Student: The target is dihydrofolate reductase from Acholeplasmatales, possibly one domain of it. Its sequence: MISIVVALARNNVIGKRGGLPWYYPEDLKYFRNLTYGHKILMGRKTFESIINRNGKPLPGRIHLVASRDPSFEHPEAEKITDLEAFLKQDFSEEIFVIGGAEIYRAALPHADRLYITHIAKEYDGDVFFPEIDFSEFRLLSSKTSNELTFSVYERVRKC
The binder is a 76-residue minibinder, and this is its starting sequence: DSNFFALVFYQKLKEMYEKGASREEMVALVEEFKKKAKEENKELLEKMEKFLESDDFDKGFEELEEFGMKLIFSLL

This is the structural model for those sequences.
């Protein structure tokens, strides 16, 4: 099962200059609790940002890193050279796609679930989430806390 | 847990700085955090105070932000 995890500003911003324009502690905690003990799928830039900021991979998660660069290797990353072939597989476990924009764009057609934190605020940014056709999804749950709404969507009529 | 609490204050301070709040307004926020901070928040508090006392406000904020990002990633 392929799941996307993302926080979206009201203006669809997800990033600014290789980072996040916001830091919502409740969303950070939600992300950690949701992904802990699971495989997380990301691009090379996202993985390198984690290493640069944390000094190590995120604890308790298996890091799947999409890269076509032959020179990319990291002992704690499982490299995925053909992202489209990977996304077309049937997975018995839940795999969480955590970004960046190119990885979200590739994964969105294959996603079974969307874990979207809707932020009721606009932010200046240069990275945007791809357009979502919500007619392909049904809302499973929604919970609002301050300016955050934690929504879970499930794809309908998946083969 | 207390680190997630501390990030609430960091986010507020960052927003104030970006909106051009006065030094006095930001000092008031940091004093509020200081009353509630625990030992594990000491380094963040020290970085905030160093920023507010800096001669070069923009460079001082850059140093605070670098620490803030490392703290955020350590909690994920």
């Amino acid at each position: 099962m392929i799941s996307i995890v993302v926080a979206l500003a009201r203006n669809n911003v997800i990033g600014k200059r290789g980072g996040l324009p916001w830091y919502y502690p409740e969303d950070l905690k939600y992300f950690r609790n949701l992904t802990y003990g699971h495989k997380i799928l990301m691009g090379r830039k996202t993985f390198e940002s984690i290493i640069n900021r944390n000094g190590k991979p995120l604890p308790g998660r298996i890091h799947l890193v999409a890269s076509r660069d032959p020179s990319f290797e990291h002992p704690e990353a499982e490299k995925i050279t053909d992202l489209e072939a990977f996304l077309k597989q049937d997975f018995s476990e839940e795999i969480f796609v955590i970004g960046g924009a190119e990885i979200y764009r590739a994964a969105l057609p294959h996603a079974d679930r969307l874990y979207i934190t809707h932020i009721a605020k606009e932010y200046d940014g240069d990275v945007f989430f791809p357009e979502i056709d919500f007619s392909e999804f049904r809302l499973l749950s929604s919970k609002t806390s301050n300016e955050l709404t934690f929504s879970v969507y499930e794809r309908v009529r998946k083969c | 847990d207390s680190n997630f609490f501390a990030l609430v204050f960091y986010q507020k301070l960052k927003e104030m700085y970006e909106k051009g709040a006065s030094r006095e307004e930001m000092v008031a926020l940091v004093e509020e955090f200081k009353k509630k901070a625990k030992e594990e928040n000491k380094e963040l508090l020290e970085k905030m105070e160093k920023f507010l006392e800096s001669d070069d406000f923009d460079k001082g904020f850059e140093e605070l932000e670098e620490f803030g990002m490392k703290l955020i990633f350590s909690l994920l």
Where does the one meet the other?

Tutor: Mostly on a loop running from Lys16 to Tyr23 of the target and the helix after it, with Pro25, Leu28, Phe31 and Arg32. Ser49 to Asn54, Leu58, Arg61 and the Lys121 to Asp124 stretch complete the site. It mixes greasy and aromatic surface with many positive charges and exposed loop backbone. The starting binder uses helix 1 and helix 4. Phe4, Leu7, Ile72 and Leu76 cover nonpolar surface, while Glu15 forms a salt bridge with target Lys121.

Student: How far can we trust what follows?

Tutor: The structures and the effects alike are computed: a structure prediction model scores each interface, and no experiment has tested any of them.

Student: Start with four edits together: Leu52→Val in helix 3, and Glu65→Tyr, Met69→Asn and Phe73→Tyr in helix 4. Do they improve binding, or are they a liability?

Tutor: They improve predicted binding by a large margin, so all four carry forward. Glu65 has no steady contact with the target; Tyr65 packs along Lys16 to Pro21 and hydrogen-bonds to the backbone of Lys16 and Leu20. Met69 packs on Tyr23 and Arg53, whereas Asn69 reaches the backbone of Leu20. Tyr73 keeps Phe73's packing on Ile50 and Arg53 and adds hydrogen bonds to Arg53 and the backbone of Gly18. Polar groups probably suit this exposed loop, but the pose also shifts, and the edits can't be credited separately. Residue 52 touches nothing on the target before or after.

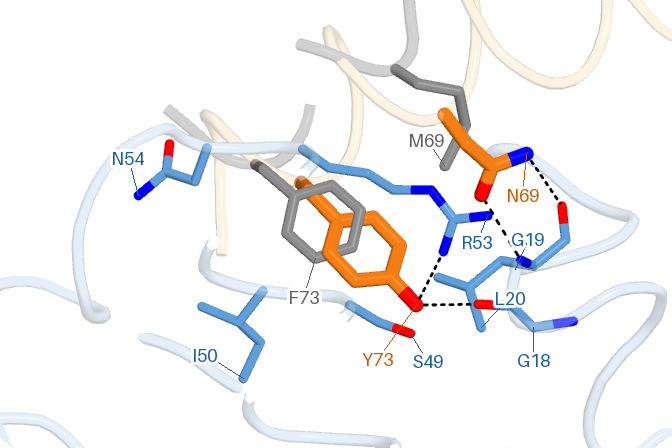
Close-up of Phe73→Tyr and Met69→Asn near target residues Gly18, Gly19, Leu20, Ser49, Ile50, Arg53 and Asn54, with the old side chains gray, the new ones orange and the target blue. These views use one predicted model apiece and draw its polar contacts as dashes; the discussion ignores those that don't recur across predictions.

Student: What happens to binding of the target when the binder carries Leu7→Met, Tyr65→Glu and Tyr73→Phe?

Tutor: Binding probably deteriorates, and badly; the best design so far stays put. Before the edits, Leu7 in helix 1 packs on target Tyr23, and the two tyrosines hold the loop as just described. The model finds no reliable placement for this variant, so its new contacts can't be read. One likely factor is that phenylalanine lacks the hydroxyl Tyr73 uses for hydrogen bonding, though three edits share the result.

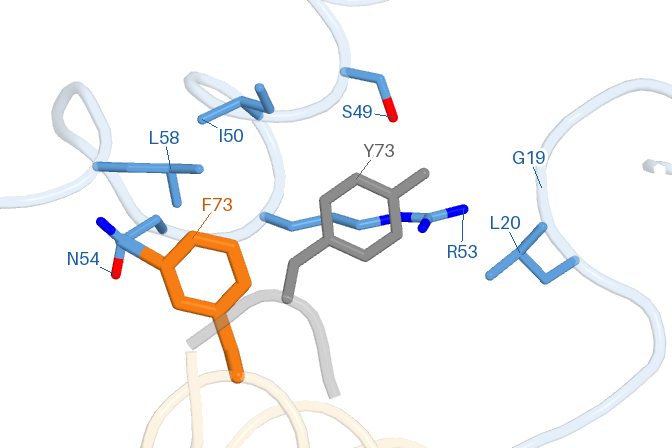
Close-up of Tyr73→Phe near target residues Gly19, Leu20, Ser49, Ile50, Arg53, Asn54 and Leu58.

Student: Met48→Phe is in helix 3. Is this variant an improvement over the best design so far?

Tutor: No, it's predicted to be a step backward. Neither side chain has a steady contact with the target, so any effect must be indirect. Elsewhere, Lys14 loses its hydrogen bond to the backbone of Pro21 and Glu15 its salt bridge with Lys121, while Tyr10 gains a hydrogen bond to Lys16. The contacts don't show why a change at residue 48 would cause this.

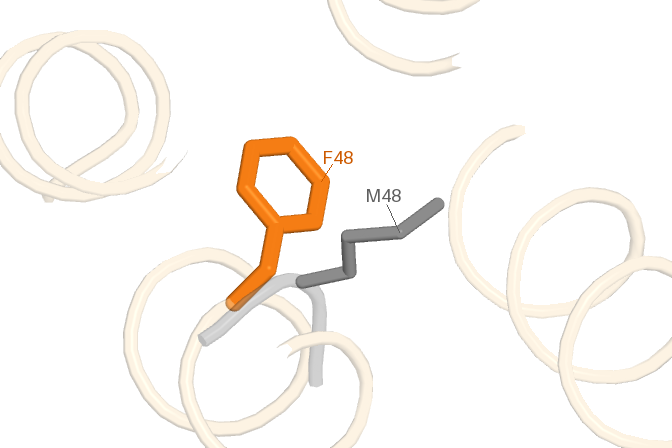
Close-up of Met48→Phe, with the old binder laid onto the new pose; no target residue is close enough to be drawn.

Student: Following Lys14→Val in helix 1, how does the binder compare with the best design so far?

Tutor: It's expected to bind far worse. Lys14 hydrogen-bonds to the backbone of target Pro21. Valine's side chain can't form a hydrogen bond, which may be the cost. The variant's pose is too uncertain to show what replaces that contact.

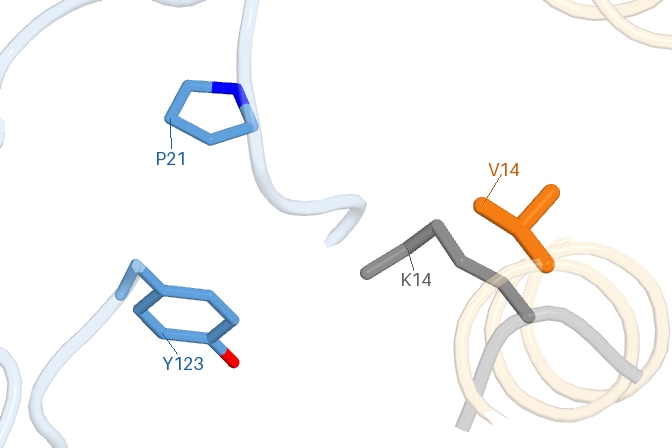
Close-up of Lys14→Val near target residues Pro21 and Tyr123.

Student: Does Ser74→Gln, near the end of helix 4, improve binding, or is it a liability?

Tutor: It improves predicted binding, and the edit is kept. Ser74 only grazes target Asn54, while Gln74 packs against it. The longer side chain probably covers more of that residue while staying polar. As the only edit, it can take the credit.

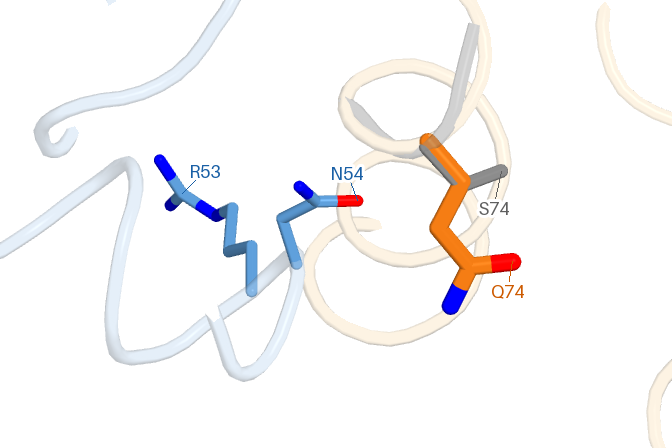
Close-up of Ser74→Gln near target residues Arg53 and Asn54.

Student: Back to residue 14, now with an aromatic. What happens to binding with Lys14→Phe?

Tutor: Binding probably deteriorates, though less drastically than in the valine variant. Phe14 does pack on Pro21, but the hydrogen bond from Lys14 to that residue's backbone is gone. Greasy contact apparently doesn't make up for the lost polar one.

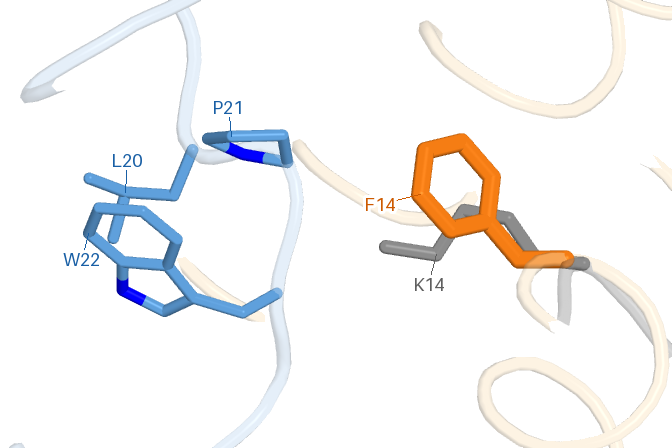
Close-up of Lys14→Phe near target residues Leu20, Pro21 and Trp22.

Student: Is the variant with Leu7→Arg, Lys14→Asn, Glu66→Leu and Asn69→Asp an improvement over the best design so far?

Tutor: No, it's a large step backward by prediction. The edits put at risk Leu7's packing on Tyr23, Lys14's bond to the Pro21 backbone, Glu66's salt bridge with Arg53 and Asn69's hydrogen bond to the Leu20 backbone. Leucine has no charge with which to pair with Arg53, a plausible part of the loss. The new pose is unreliable, and the four effects can't be separated.

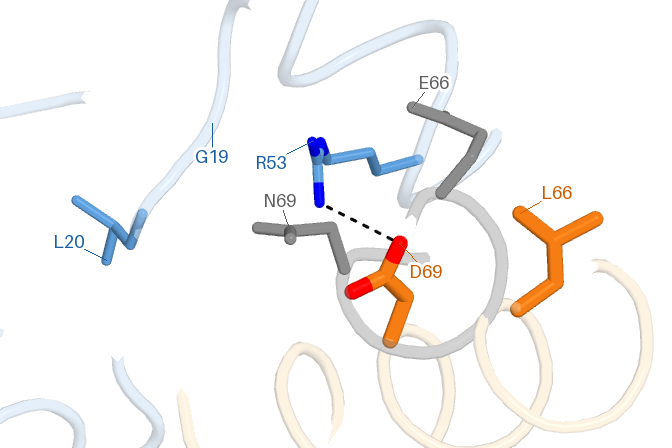
Close-up of Asn69→Asp and Glu66→Leu near target residues Gly19, Leu20 and Arg53.

Student: Following Ile72→Met in helix 4, how does the binder compare?

Tutor: It's predicted to bind far worse. That is surprising from the contacts at this position: Ile72 packs on Tyr23 and Leu28, and Met72 keeps both and adds Leu20. Nearby, Tyr65 loses its hydrogen bond to the Gly19 backbone and its packing on Lys16, and Phe4 moves off Tyr23 onto Leu28, Lys29 and Arg32. Methionine is more flexible than isoleucine, which might matter, but the contacts don't settle it.

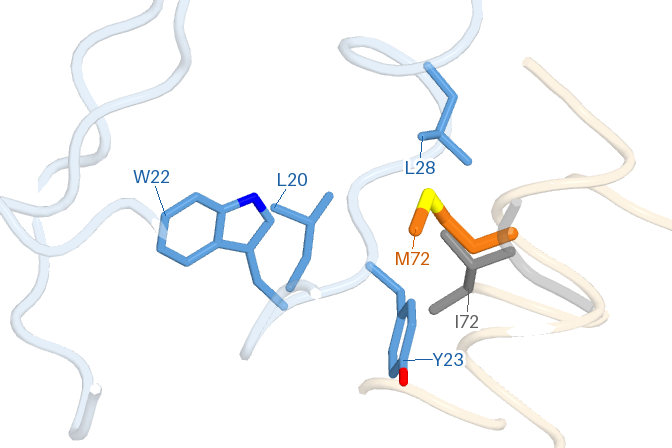
Close-up of Ile72→Met near target residues Leu20, Trp22, Tyr23 and Leu28.

Student: Next come Glu18→Gln in helix 1, Val27→Leu in helix 2 and Leu75→Met in helix 4. Do they improve binding, or are they a liability?

Tutor: Together they're a predicted liability. Residues 18 and 27 have no steady target contact before or after. Leu75 packs on Leu28; Met75 adds Tyr23, and its backbone hydrogen-bonds to Arg32. Phe4, meanwhile, loses its packing on Tyr23. The local gains don't explain the poorer result, and no single edit can be blamed.

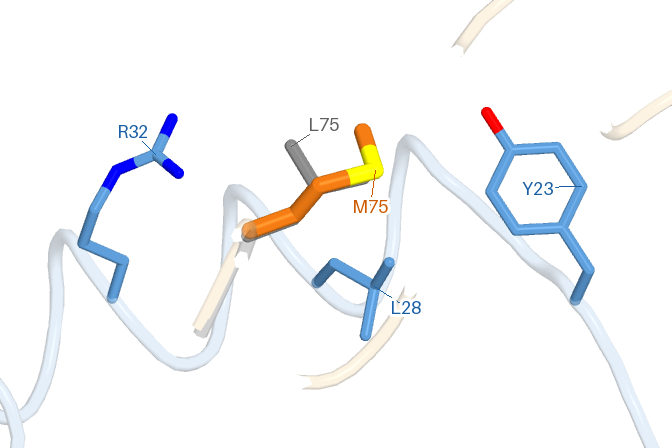
Close-up of Leu75→Met near target residues Tyr23, Leu28 and Arg32.

Student: What happens to binding when the binder carries Leu7→Tyr, Glu15→Gln, Phe61→Gly and Tyr73→Met?

Tutor: Binding probably deteriorates sharply. Leu7 packs on Tyr23, Glu15 pairs with Lys121, Phe61 in helix 4 just grazes Arg17, and Tyr73 bonds to Arg53 and the Gly18 backbone. Glutamine is neutral, so it can't keep the salt bridge with Lys121, one likely contribution among four. No dependable pose shows the new contacts.

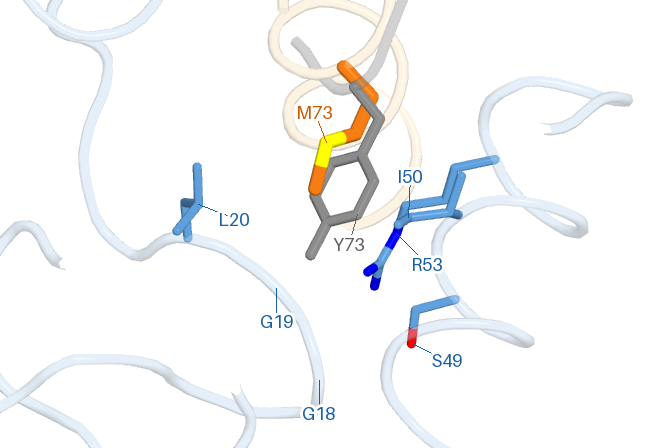
Close-up of Tyr73→Met, with the variant laid onto the earlier design's pose, near target residues Gly18, Gly19, Leu20, Ser49, Ile50 and Arg53.

Student: Is the variant with Leu7→Ala, Lys14→Ala and Tyr65→Val an improvement over the best design so far?

Tutor: No, it's predicted to fall far behind. Tyr65 packs along the loop and hydrogen-bonds to the backbone of Lys16, Gly19 and Leu20; Val65 only packs on Leu20. Ala14 also packs there, but without Lys14's bond to Pro21. Ala7 touches Tyr23 and Pro25. Losing polar side chains probably hurts, yet the whole pose shifts, so the shares are unclear.

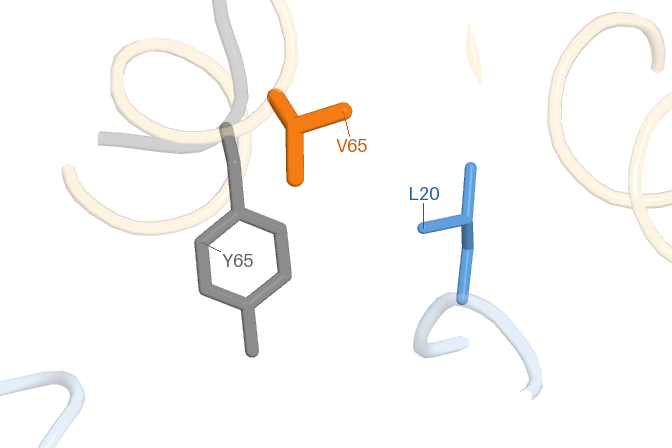
Close-up of Tyr65→Val, with the old binder laid onto the new pose, near target residue Leu20.

Student: And Leu7→Ala alone: how does that binder compare?

Tutor: It's expected to bind far worse, so this edit is harmful even by itself. Leu7 packs on target Tyr23, and alanine offers much less nonpolar surface, the likely reason. The model gives no trustworthy pose for what remains.

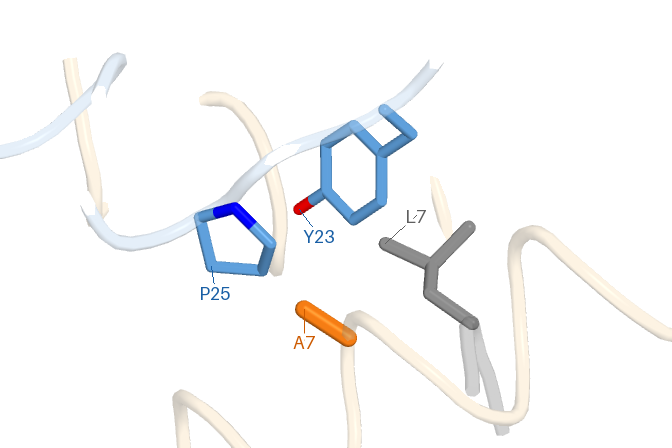
Close-up of Leu7→Ala near target residues Tyr23 and Pro25.

Student: Does Gln11→Ala in helix 1 improve binding, or is it a liability?

Tutor: It's a serious liability by prediction. Gln11 packs on Tyr23 and hydrogen-bonds to its backbone. Ala11 still packs there but has no polar side-chain group to make the bond, which probably accounts for much of the loss. Phe4 also loses Tyr23, and Tyr65 loses Pro21.

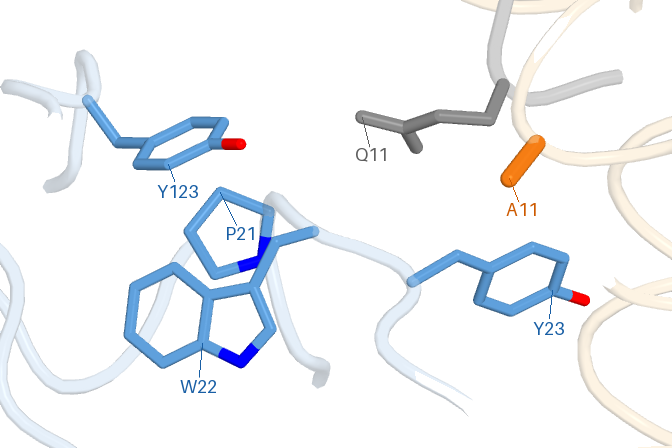
Close-up of Gln11→Ala near target residues Pro21, Trp22, Tyr23 and Tyr123.

Student: What happens to binding with Leu7→Met, Val8→Ala, Asn69→Ile and Gln74→Glu?

Tutor: Binding probably deteriorates by a wide margin. Leu7 packs on Tyr23, which Val8 just grazes; Asn69 bonds to the Leu20 backbone; Gln74 packs on Asn54. Isoleucine's side chain can't hydrogen-bond, so that link to Leu20 is a likely casualty. With four edits and no reliable pose, the blame can't be divided.

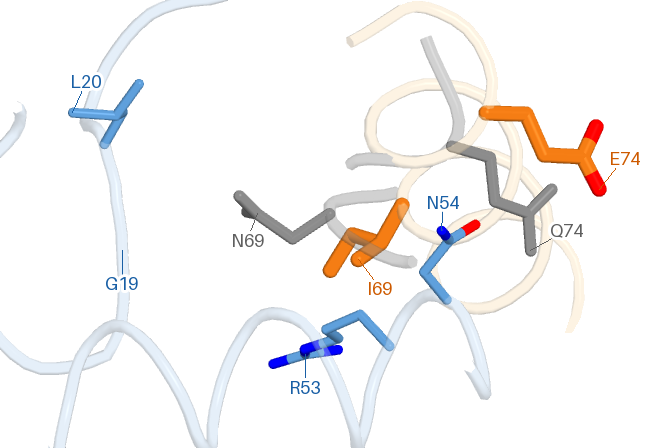
Close-up of Asn69→Ile and Gln74→Glu near target residues Gly19, Leu20, Arg53 and Asn54.

Student: Is the variant with Val8→Asn, Glu18→Gln and Ile72→Met an improvement over the best design so far?

Tutor: No, it's a large predicted step backward. Val8 barely meets Tyr23, Glu18 has no steady contact, and Ile72 packs on Tyr23 and Leu28. Ile72→Met is also far worse alone, so it's a reasonable suspect, but the other two aren't cleared. The model can't place this variant reliably.

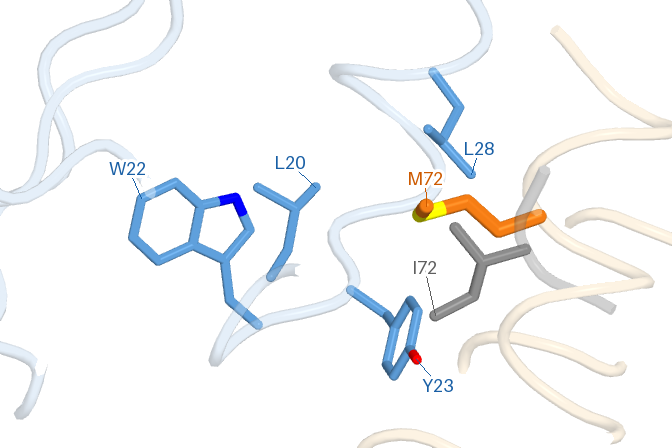
Close-up of Ile72→Met near target residues Leu20, Trp22, Tyr23 and Leu28.

Student: Following Lys14→Val, Glu62→Asp and Leu75→Met, how does the binder compare?

Tutor: It's predicted to bind better, and all three edits carry forward. Val14 has no steady contact, so Lys14's bond to Pro21 goes, but Gln11 now hydrogen-bonds to that backbone and packs on Trp22. Asp62, still negative, keeps the salt bridge with Arg17. Met75 packs on Tyr23, Pro25 and Leu28, where Leu75 meets only Leu28. Glu18 gains a salt bridge with Lys16, while Tyr65 gives up some loop contacts. The new contacts plausibly outweigh the lost ones. Since Lys14→Val is far worse alone in an earlier background, its effect seems to depend on context.

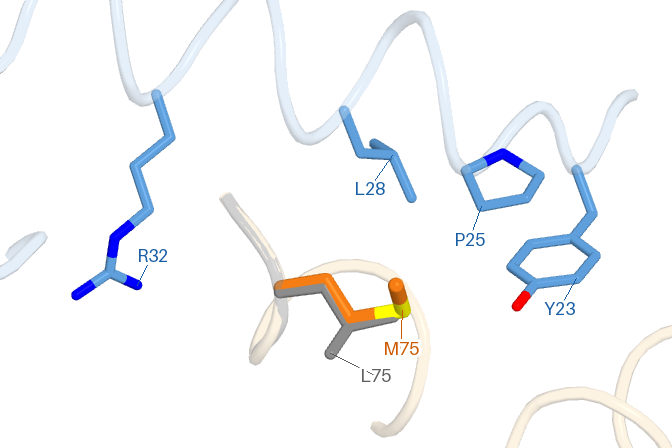
Close-up of Leu75→Met near target residues Tyr23, Pro25, Leu28 and Arg32.

Student: Do Asp1→Ser, Glu18→Gln and Ile72→Met improve binding, or are they a liability?

Tutor: They're a heavy predicted liability, so the design stays as it was. Residue 1, in a loop, touches nothing before or after. Glu18 pairs with Lys16, though it sits near the like-charged Asp124; neutral Gln18 loses that pairing and only grazes Pro21, Tyr123 and Asp124. Met72 keeps Tyr23 and Leu28 and adds Trp22. Losing the charge pair may contribute, but the edits aren't separated.

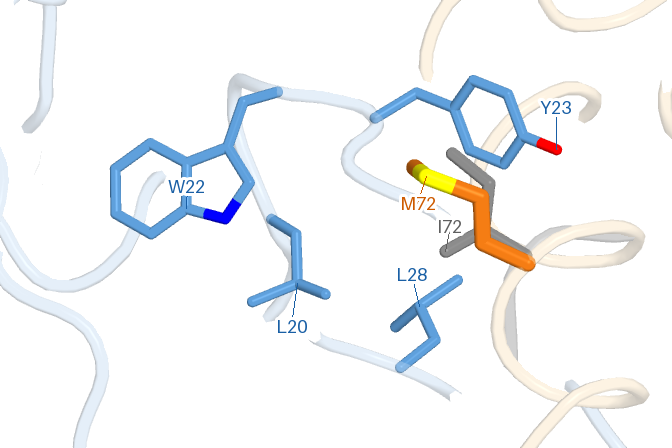
Close-up of Ile72→Met near target residues Leu20, Trp22, Tyr23 and Leu28.

Student: So which design comes out on top?

Tutor: The one carrying Lys14→Val, Glu62→Asp and Leu75→Met on top of the earlier gains. It's predicted to be far better than the start, with a confidently modelled interface, though whether it really binds is unknown. Its sequence: DSNFFALVFYQKLVEMYEKGASREEMVALVEEFKKKAKEENKELLEKMEKFVESDDFDKGFDELYEFGNKLIYQML

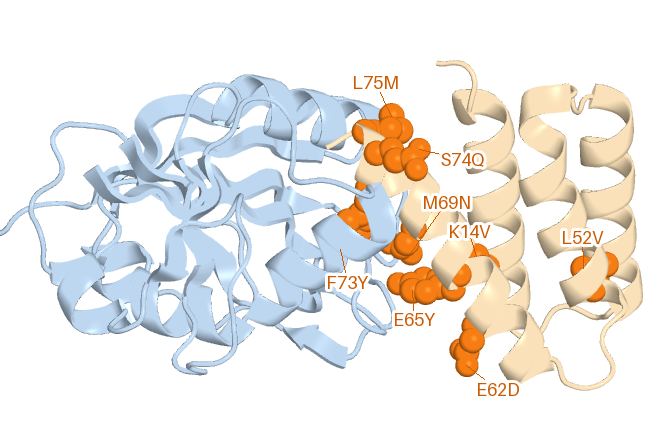
The whole final complex, with the target pale blue, the binder pale orange and the side chains that differ from the start shown as orange spheres.

Student: What does this target want from a binder?

Tutor: The predictions favor three things. First, well-fitted nonpolar side chains over Tyr23, Pro25 and Leu28. Leu7 and Ile72 matter most clearly, since Leu7→Ala and Ile72→Met are each far worse alone. Phe4 and Leu76 also pack here but are never varied. Met75 appears in both a losing and a winning group, so its value is unsettled.

Second, polar side chains that reach the loop backbone. Gln11 has the firmest support, because alanine alone is far worse. Tyr65, Asn69 and Tyr73 arrive in a winning group, and every replacement tried falls in a losing one, so the evidence is consistent but shared. Gln74, which packs on Asn54, helps by itself.

Third, negative charges facing the target's lysines and arginines: Glu15 to Lys121, Glu18 to Lys16, Asp62 to Arg17 and Glu66 to Arg53. Neutral replacements at 15, 18 and 66 appear only in losing groups, never alone.

What to avoid, then, is shrinking Leu7, swapping Ile72 for methionine, or stripping polar groups from side chains that hold the loop. Treat residue 14 with care: valine or phenylalanine alone does worse than lysine, yet valine sits in the best design. And Met48→Phe is a reminder that a residue with no target contact can still matter.